Nanobody swaps against an oomycete SGNH hydrolase-type esterase domain-containing protein

Target (SGNH hydrolase-type esterase domain-containing protein from Oomycota, possibly a single domain): MDGWQRCRITDVLGVRNSPRWLVDYALPTFETEIKMQYAPTLVTVFLGANDAALTTGPNARQHVPLDEFRENLVHIIRSITPLLPPRAKILLITPPAVIDSTRSNGDRSNDAAGEYARACVDVASAENVAVVDLHTYFNSNYPVEGERKAFFSDGLHLSAQGNYVTAQLIEAAMNRILDAVDLAHIGGLQLPGFQSLPLAT

Starting nanobody (numbered sequentially, like the target): QVQLVESGGGLVQPGGRLRLSCAASGFTDSIILVQWYRQSPGTERELVAAIIMRTGETDYGDSVKGRFTISRDNAKTTVYLEMNSLKPEDTATYYCSALTFEENYWGRGTQVTVSS

Predicted complex (target, then binder):
């Protein structure tokens, strides 16, 4: 359970987040890697930022209706669970906050991201998997938009500070859901401090 | 219990300098990062500087880069903001905040006024 866990976290954080791309690419690549190479200790699922794209904006083709997003997320969880070792854990990570004032082109909103974050939390509960609710964390702790801006480089993507905080929250979740043996095996996993995590393009 | 207390604000002439302090006490959880924000009347709070408490890594707002320096003491109970080459547009109430795993705490603020 060595170096490939690093690839899982990074790859699942949504190198490409179109609705069609996420279902067609993420699942087959993930299944292929598990079947061909190794058994992960932890799988992180960090999806939904692009699915929440507004239907009236320039990124409307990324949009996935909320009910379909929920169904896709359940499908992803149930498709990968039988492929995993009995000790492996799944961790959902919600879409983070959005800084509305930076999205004058109408591509995203904080409220829309929140609807999809709520769906992630609901699915996590229903499927009995752990979740890190980034949307609630940033909005509850920084309710004024000017305060929240520090965590987002362009109001959508996490800044260095945003990535560090996110990494700390994920690490805390790992410590809660994994035992000491599994944590030691993941020990080479490095979440970026101030480095930007790829969310979605 | 949990307290953040800013000090060191005041009136200074353009080109002057000030040092702000943020003293943290009563925290039972680890502090992830400490930030300085500022706010002028009629504006949103804006980030001035941040420091990651574990690593000492820092970041700055564009308007203060090269003029302001954030640092922490060895005991990690006080965070400083050194403000050099002060300008009238730096006039604001300055707030420190400390983020834990559970929530973000704010100080009450200290006034900085840059005027001739």
């Amino acid at each position: 359970m060595d170096g490939w866990q690093r690839c899982r976290i990074t790859d699942v954080l949504g190198v490409r987040n179109s609705p069609r791309w996420l279902v067609d690419y993420a699942l087959p690549t993930f299944e292929t890697e598990i079947k061909m190479q190794y058994a992960p200790t932890l799988v992180t699922v960090f999806l939904g930022a692009n699915d929440a794209a507004l239907t009236t904006g320039p990124n409307a083709r990324q949009h996935v209706p909320l009910d379909e997003f929920r169904e896709n997320l359940v499908h992803i969880i149930r498709s990968i669970t039988p492929l995993l070792p009995p000790r492996a854990k799944i961790l959902l990570i919600t879409p983070p906050a959005v800084i509305d004032s930076t999205r004058s082109n109408g591509d995203r909103s904080n409220d829309a991201a929140g609807e999809y974050a709520r769906a992630c939390v609901d699915v996590a509960s229903a499927e009995n998997v752990a979740v890190v609710d980034l949307h609630t964390y940033f909005n509850s702790n920084y309710p004024v938009e000017g305060e929240r801006k520090a965590f987002f480089s362009d109001g959508l993507h996490l800044s260095a500070q945003g990535n560090y905080v996110t990494a700390q929250l994920i690490e805390a979740a790992m410590n809660r859901i994994l035992d000491a043996v599994d944590l030691a095996h993941i020990g080479g996993l490095q979440l970026p401090g101030f480095q930007s995590l790829p969310l979605a393009t | 219990q949990v307290q953040l207390v800013e000090s060191g604000g005041g009136l200074v002439q353009p080109g002057g300098r000030l040092r702000l302090s943020c003293a943290a006490s009563g925290f039972t959880d680890s502090i992830i990062l400490v930030q300085w924000y500022r706010q002028s009347p009629g504006t949103e709070r804006e980030l001035v500087a941040a420091i990651i408490m574990r690593t000492g890594e820092t970041d700055y707002g564009d308007s203060v880069k090269g003029r302001f320096t954030i640092s922490r003491d060895n005991a990690k109970t006080t965070v400083y903001l050194e403000m050099n080459s002060l300008k009238p547009e730096d006039t604001a109430t300055y707030y420190c905040s400390a983020l834990t795993f559970e929530e973000n705490y704010w100080g009450r603020g200290t006034q900085v006024t840059v005027s001739s």

Every structure and binding outcome here was predicted, and nothing was measured.

1. As a result of T100F, predicted affinity decreased sharply. Thr100, in the binder's CDR3, had hydrogen-bonded through its backbone to target Tyr137, and with Phe the complex could not be modelled with confidence. Phe has the same backbone atoms, so the trouble may have been how the loop was shaped without its small, beta-branched threonine.

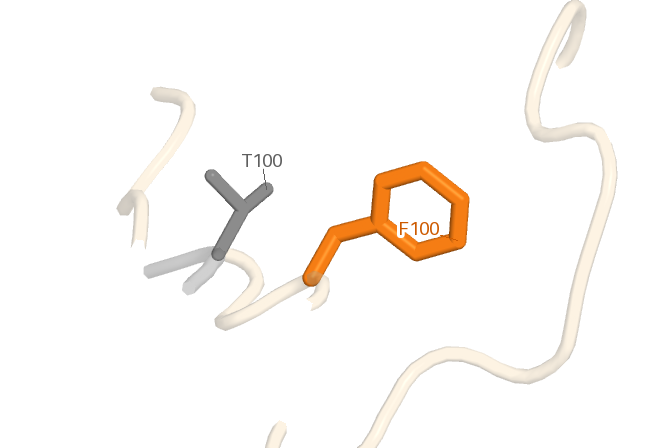
T100F, with no target residue near enough to draw; in the close-ups, old side chains are gray, new ones orange and target residues blue. Throughout, dashed lines are the polar contacts of just the one model drawn; the text follows the consensus of the predictions, so the two can differ.

2. Under Q35E, modelled affinity went down a long way. The binder's CDR1 Gln35 had hydrogen-bonded to target Gln161, and the variant had no reliable placement. Glu is nearly the same shape as Gln, but it cannot normally donate a hydrogen bond, and its charge is probably costly to tuck into this interface.

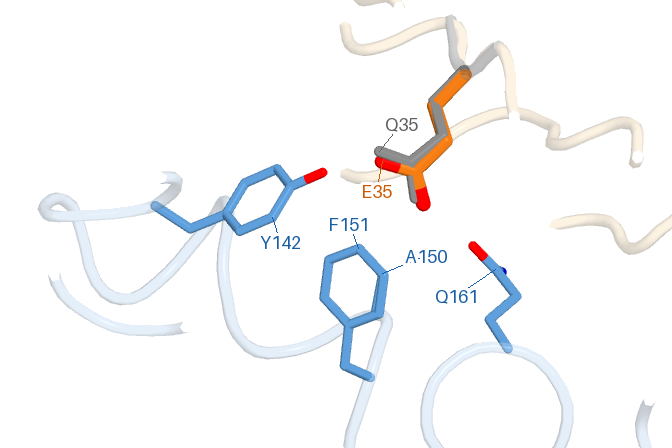
Q35E laid onto the earlier design's pose, with target Tyr142, Ala150, Phe151 and Gln161.

3. Next came E57D, and predicted affinity was roughly maintained. Glu57 in the binder's CDR2 had rested against target Phe194, while the shorter Asp made no lasting contact. That touch was apparently dispensable, and the starting design remained the running best.

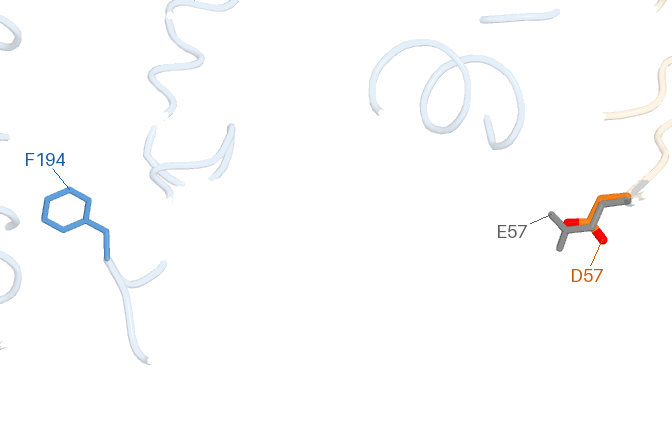
E57D with target Phe194.

4. What T100L did, basically, was greatly reduce predicted binding. The binder lost its well-defined pose, so the backbone bond to target Tyr137 could no longer be confirmed. Leu is smaller than Phe and has no ring, which suggests the problem went beyond aromatic bulk. Both lack threonine's hydroxyl and beta branch.

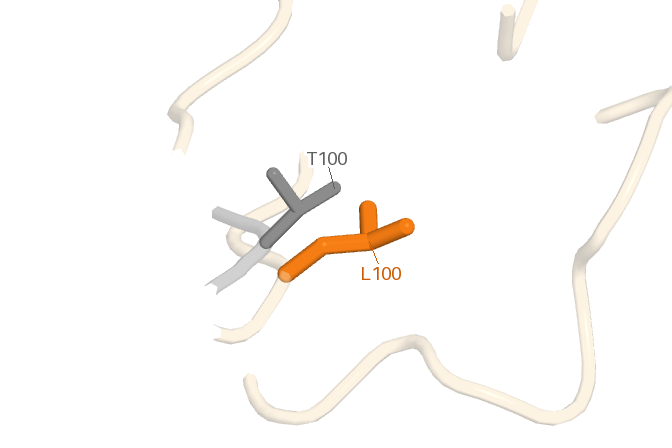
T100L, with no target residue close enough to draw.

5. Once I32V was made, the modelled interaction was badly undermined. Ile32 in the binder's CDR1 had lain against Tyr164 and Gln168 on a target helix, and the Val version found no convincing fit. Val is only one carbon smaller, so Ile's extra reach may have been needed to meet that helix.

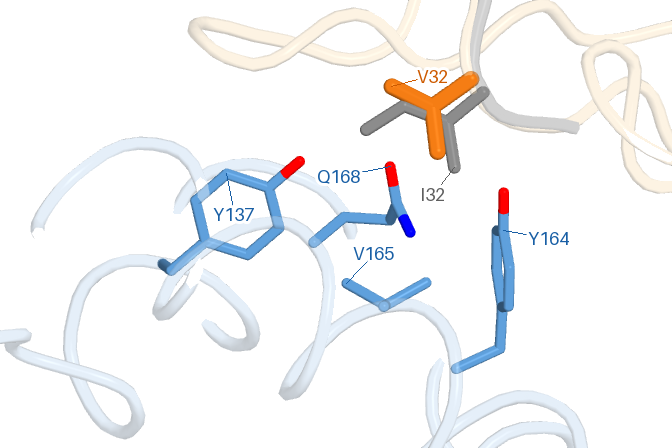
I32V with target Tyr137, Tyr164, Val165 and Gln168.

6. With L99Y, predicted affinity decreased steeply. The binder's CDR3 Leu99 had nestled among target Tyr137, Asn141, Tyr142 and Val165, whereas Tyr left the docking uncertain. A site already walled by tyrosine rings plausibly takes a compact aliphatic group more easily than another long, rigid ring.

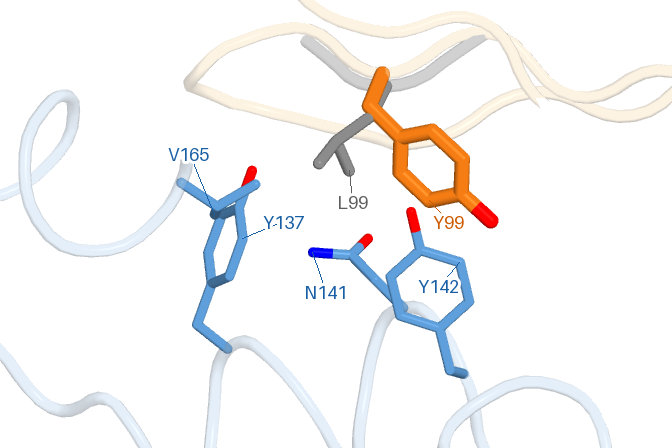
L99Y laid onto the earlier design's pose, with target Tyr137, Asn141, Tyr142 and Val165.

7. Under L33M+E103Q, computed affinity went up, and this became the running best. In the binder's CDR1, Leu33 had touched target Phe151, and the flexible, unbranched Met kept that contact while reaching Gln161 too. CDR3 position 103 only grazed target Asn141, whether as Glu or Gln. Binder Gln35 also picked up a hydrogen bond to target Tyr142. Met's reach is a tempting explanation, but removing a negative charge could also have helped, and neither swap was tried alone.

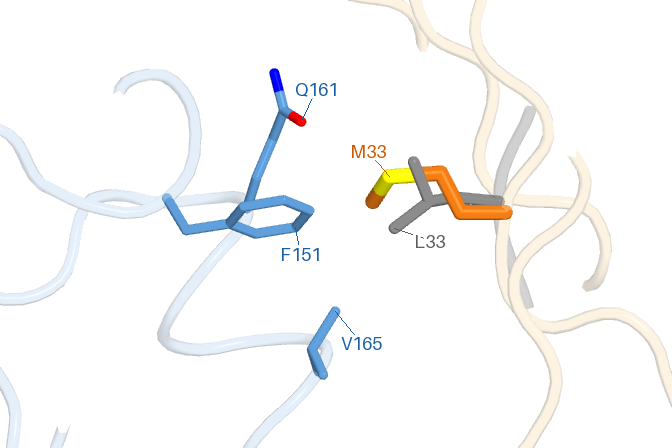
L33M with target Phe151, Gln161 and Val165.

8. T100L was tried on this new background, and predicted affinity worsened greatly. Thr had still made its backbone hydrogen bond to target Tyr137, and Leu again gave no trustworthy complex. The gains elsewhere in the binder did not make this position more forgiving.

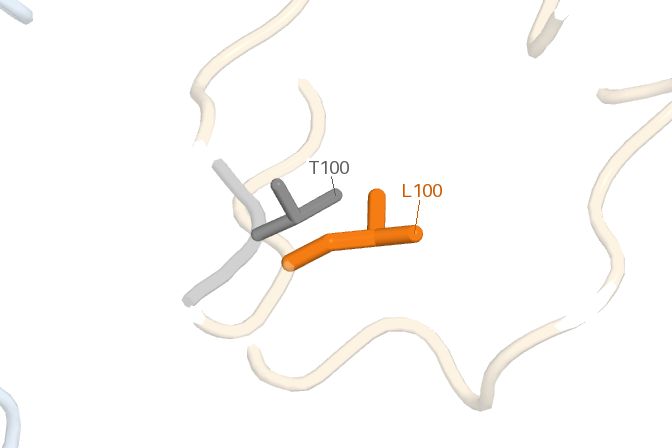
T100L, without any target residue in drawing range.

9. What Q35M+N104Q did was cut predicted binding drastically. Binder Gln35 had been hydrogen-bonding to target Tyr142 and Gln161. CDR3 Asn104 had sat against target Asn141 and Tyr142, bonding to the former through its backbone and also to the latter. The variant had no dependable pose. Met removes an amide and Gln pushes one a carbon farther out, so either could have upset this polar network.

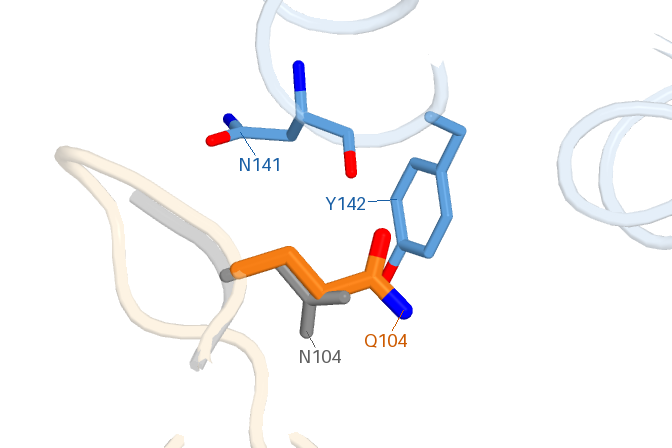
N104Q laid onto the earlier design's pose, with target Asn141 and Tyr142.

10. Once F101V was made, the modelled interaction was strengthened, and the swap joined L33M+E103Q in the running best. The binder's CDR3 Phe101 had leaned on target Gln168 and Ala172, and Val kept both while adding Leu169. The smaller side chain probably let the loop settle closer to the helix. Binder Gln35 now also packed against target Tyr142, though it lost its hydrogen bond to Gln161. Binder Leu47 left target Ala150, and binder Asn104 lost its hydrogen bond to target Tyr142, so the gain came despite some losses.

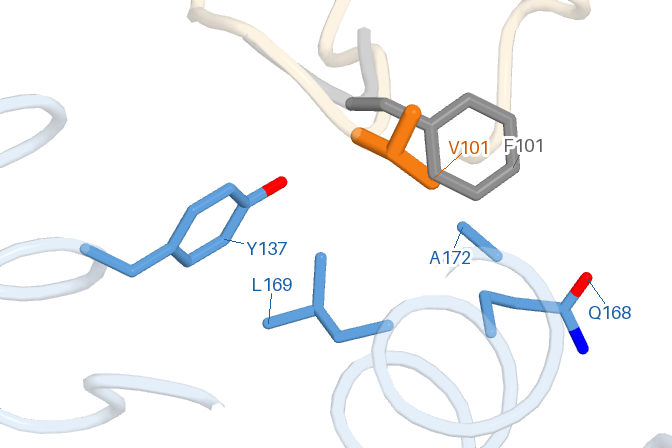
F101V with target Tyr137, Gln168, Leu169 and Ala172.

11. After R54N, predicted affinity more or less held. In the running best, the binder's CDR2 Arg54 hydrogen-bonded to target Gln168, while the shorter, neutral Asn just brushed Tyr164. That bond seemingly added little, as is common when water can substitute for a polar partner. Arg stayed.

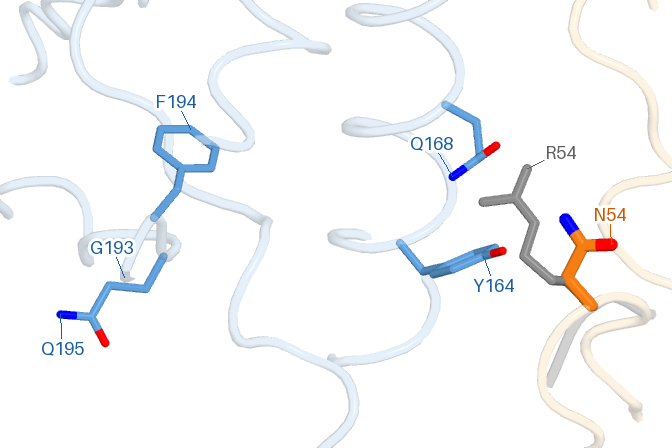
R54N with target Tyr164, Gln168, Gly193, Phe194 and Gln195.

12. Under M33Y+L99Q, computed affinity went far down. Binder Met33 had contacted target Phe151 and Gln161, and binder Leu99 had filled the site around target Tyr137, Tyr142 and Val165. No credible arrangement emerged for the pair. Tyr could have crowded the first spot, and Gln put a polar amide in the largely hydrophobic second, but their effects could not be separated.

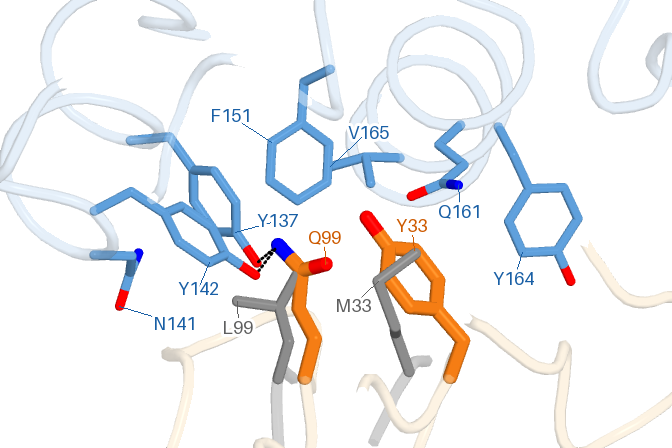
M33Y+L99Q with target Tyr137, Asn141, Tyr142, Phe151, Gln161, Tyr164 and Val165.

13. Then came I32Y, and predicted affinity worsened by a wide margin. Binder Tyr32 kept Ile's contact with target Gln168 but lost Tyr164, and binder Val101 came away from target Leu169 and Ala172. The ring may have propped the neighbouring CDR3 off the helix. Since the smaller Val had also fared badly, position 32 seemed to need a close match in size and shape.

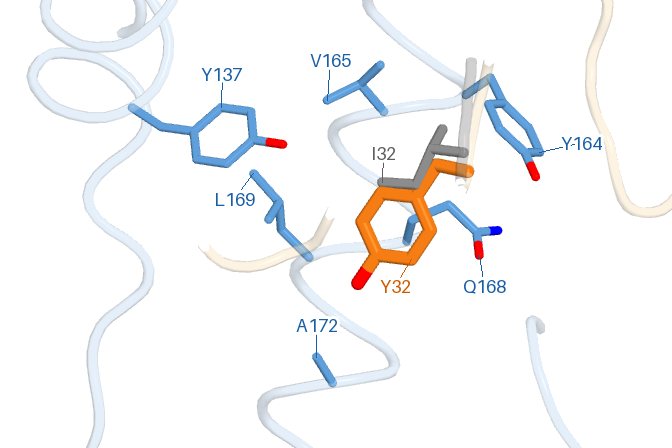
I32Y with target Tyr137, Tyr164, Val165, Gln168, Leu169 and Ala172.

14. What M33N+V101Y did was reduce modelled binding severely. Binder Met33 had covered target Phe151 and Gln161, and binder Val101 had met target Gln168, Leu169 and Ala172. The variant's position on the target was unresolved. Asn is short and polar for packing against Phe151, while Tyr restored the bulk whose removal had helped in trial 10. Either or both could have been responsible.

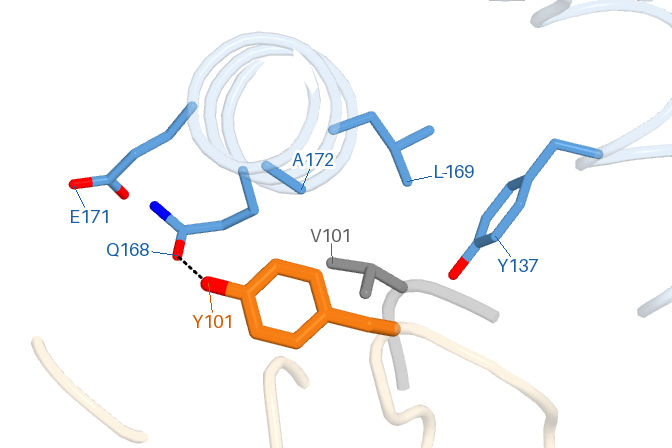
V101Y with target Tyr137, Gln168, Leu169, Glu171 and Ala172.

15. Once L99Y+T100E was made, the predicted interaction was heavily undermined. Without a secure pose, neither binder Leu99's packing nor binder Thr100's backbone bond to target Tyr137 had an identifiable replacement. L99Y had already caused a large drop alone, so this said little about Glu at 100 beyond its failure to rescue the Tyr.

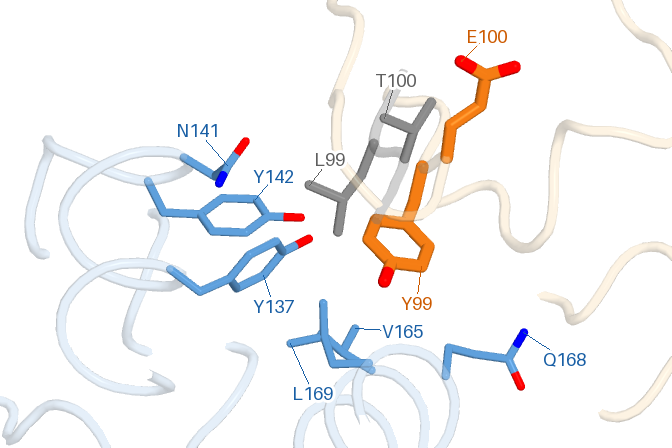
L99Y+T100E with target Tyr137, Asn141, Tyr142, Val165, Gln168 and Leu169.

16. As a result of I52F, predicted affinity increased, and the swap was carried into the running best. The binder's CDR2 Ile52 had been touching only target Tyr164, while Phe spread across Ala160, Gln161 and Tyr164. A flat ring can cover a helix surface, and the small Ala160 likely left it room. Binder Met33 gained packing against target Tyr164 and Val165, and binder Ile32 traded its packing on Tyr164 for a backbone hydrogen bond to it. Binder Gln35 lost contact with target Tyr142.

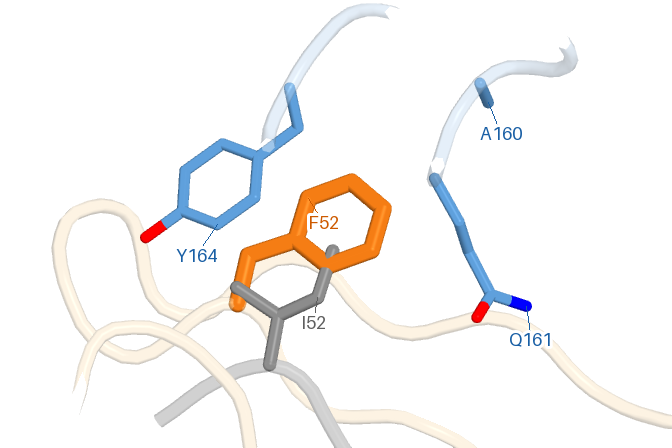
I52F with target Ala160, Gln161 and Tyr164.

17. Under L99Y on this background, modelled affinity again went down sharply. Binder Leu99 had been seated against target Tyr137, Tyr142 and Val165, and Tyr could not be docked convincingly. The repeat supported the idea that this site has little room for a ring.

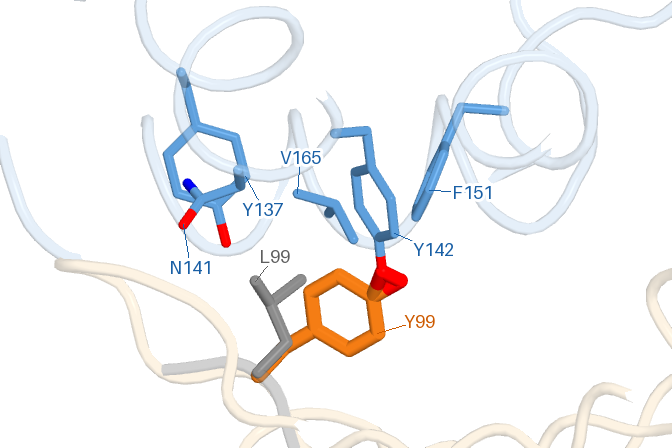
L99Y with target Tyr137, Asn141, Tyr142, Phe151 and Val165.

The best design overall came from trial 16 and carried L33M+I52F+F101V+E103Q. It was predicted to bind far better than the start, with a confidently modelled interface.

Final nanobody: QVQLVESGGGLVQPGGRLRLSCAASGFTDSIIMVQWYRQSPGTERELVAAIFMRTGETDYGDSVKGRFTISRDNAKTTVYLEMNSLKPEDTATYYCSALTVEQNYWGRGTQVTVSS

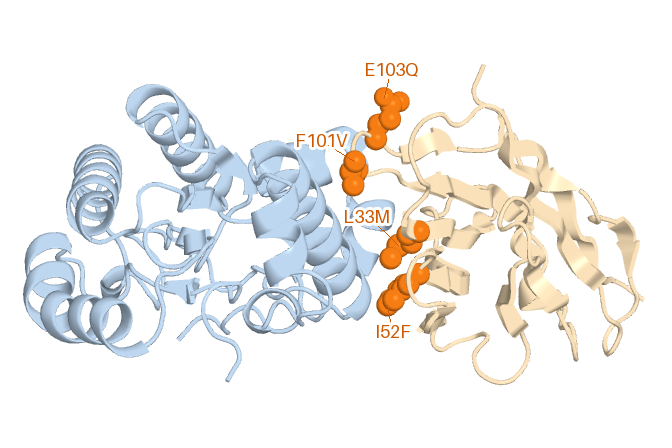
The whole final complex, with the target pale blue, the binder pale orange and side chains that differ from the start shown as orange spheres.

For this target, the predictions favored close-fitting hydrophobic side chains along the helix face from Ala160 to Ala172. On the binder, that meant Phe52 over target Ala160, Gln161 and Tyr164, Ile32 at target Gln168, and a small Val101 against target Leu169 and Ala172. Binder Leu99 suited the site between target Tyr137, Tyr142 and Val165. Flexible Met33 reached from target Phe151 to that helix, although its benefit was only seen together with E103Q.

Among the binder's polar residues, the models favored keeping neutral Gln35 facing target Gln161, and Thr100 with its backbone bonded to target Tyr137. Asn104, beside target Asn141 and Tyr142, also looked worth keeping, though it was only changed in a pair. Binder framework residues Tyr37, Arg45 and Trp106 gathered around target Glu147, with Arg45 forming a salt bridge, but they were never varied. Binder positions 54 and 57 tolerated the shorter polar residues tried, although Arg54 formed a salt bridge with target Glu171 in the final model.

The predictions argued against Val or Tyr at binder position 32, a negative charge at 35, Tyr at 99 and bulky hydrophobics at 100. Added aromatic bulk was favored only at 52, where the target's surface appeared to have space for it.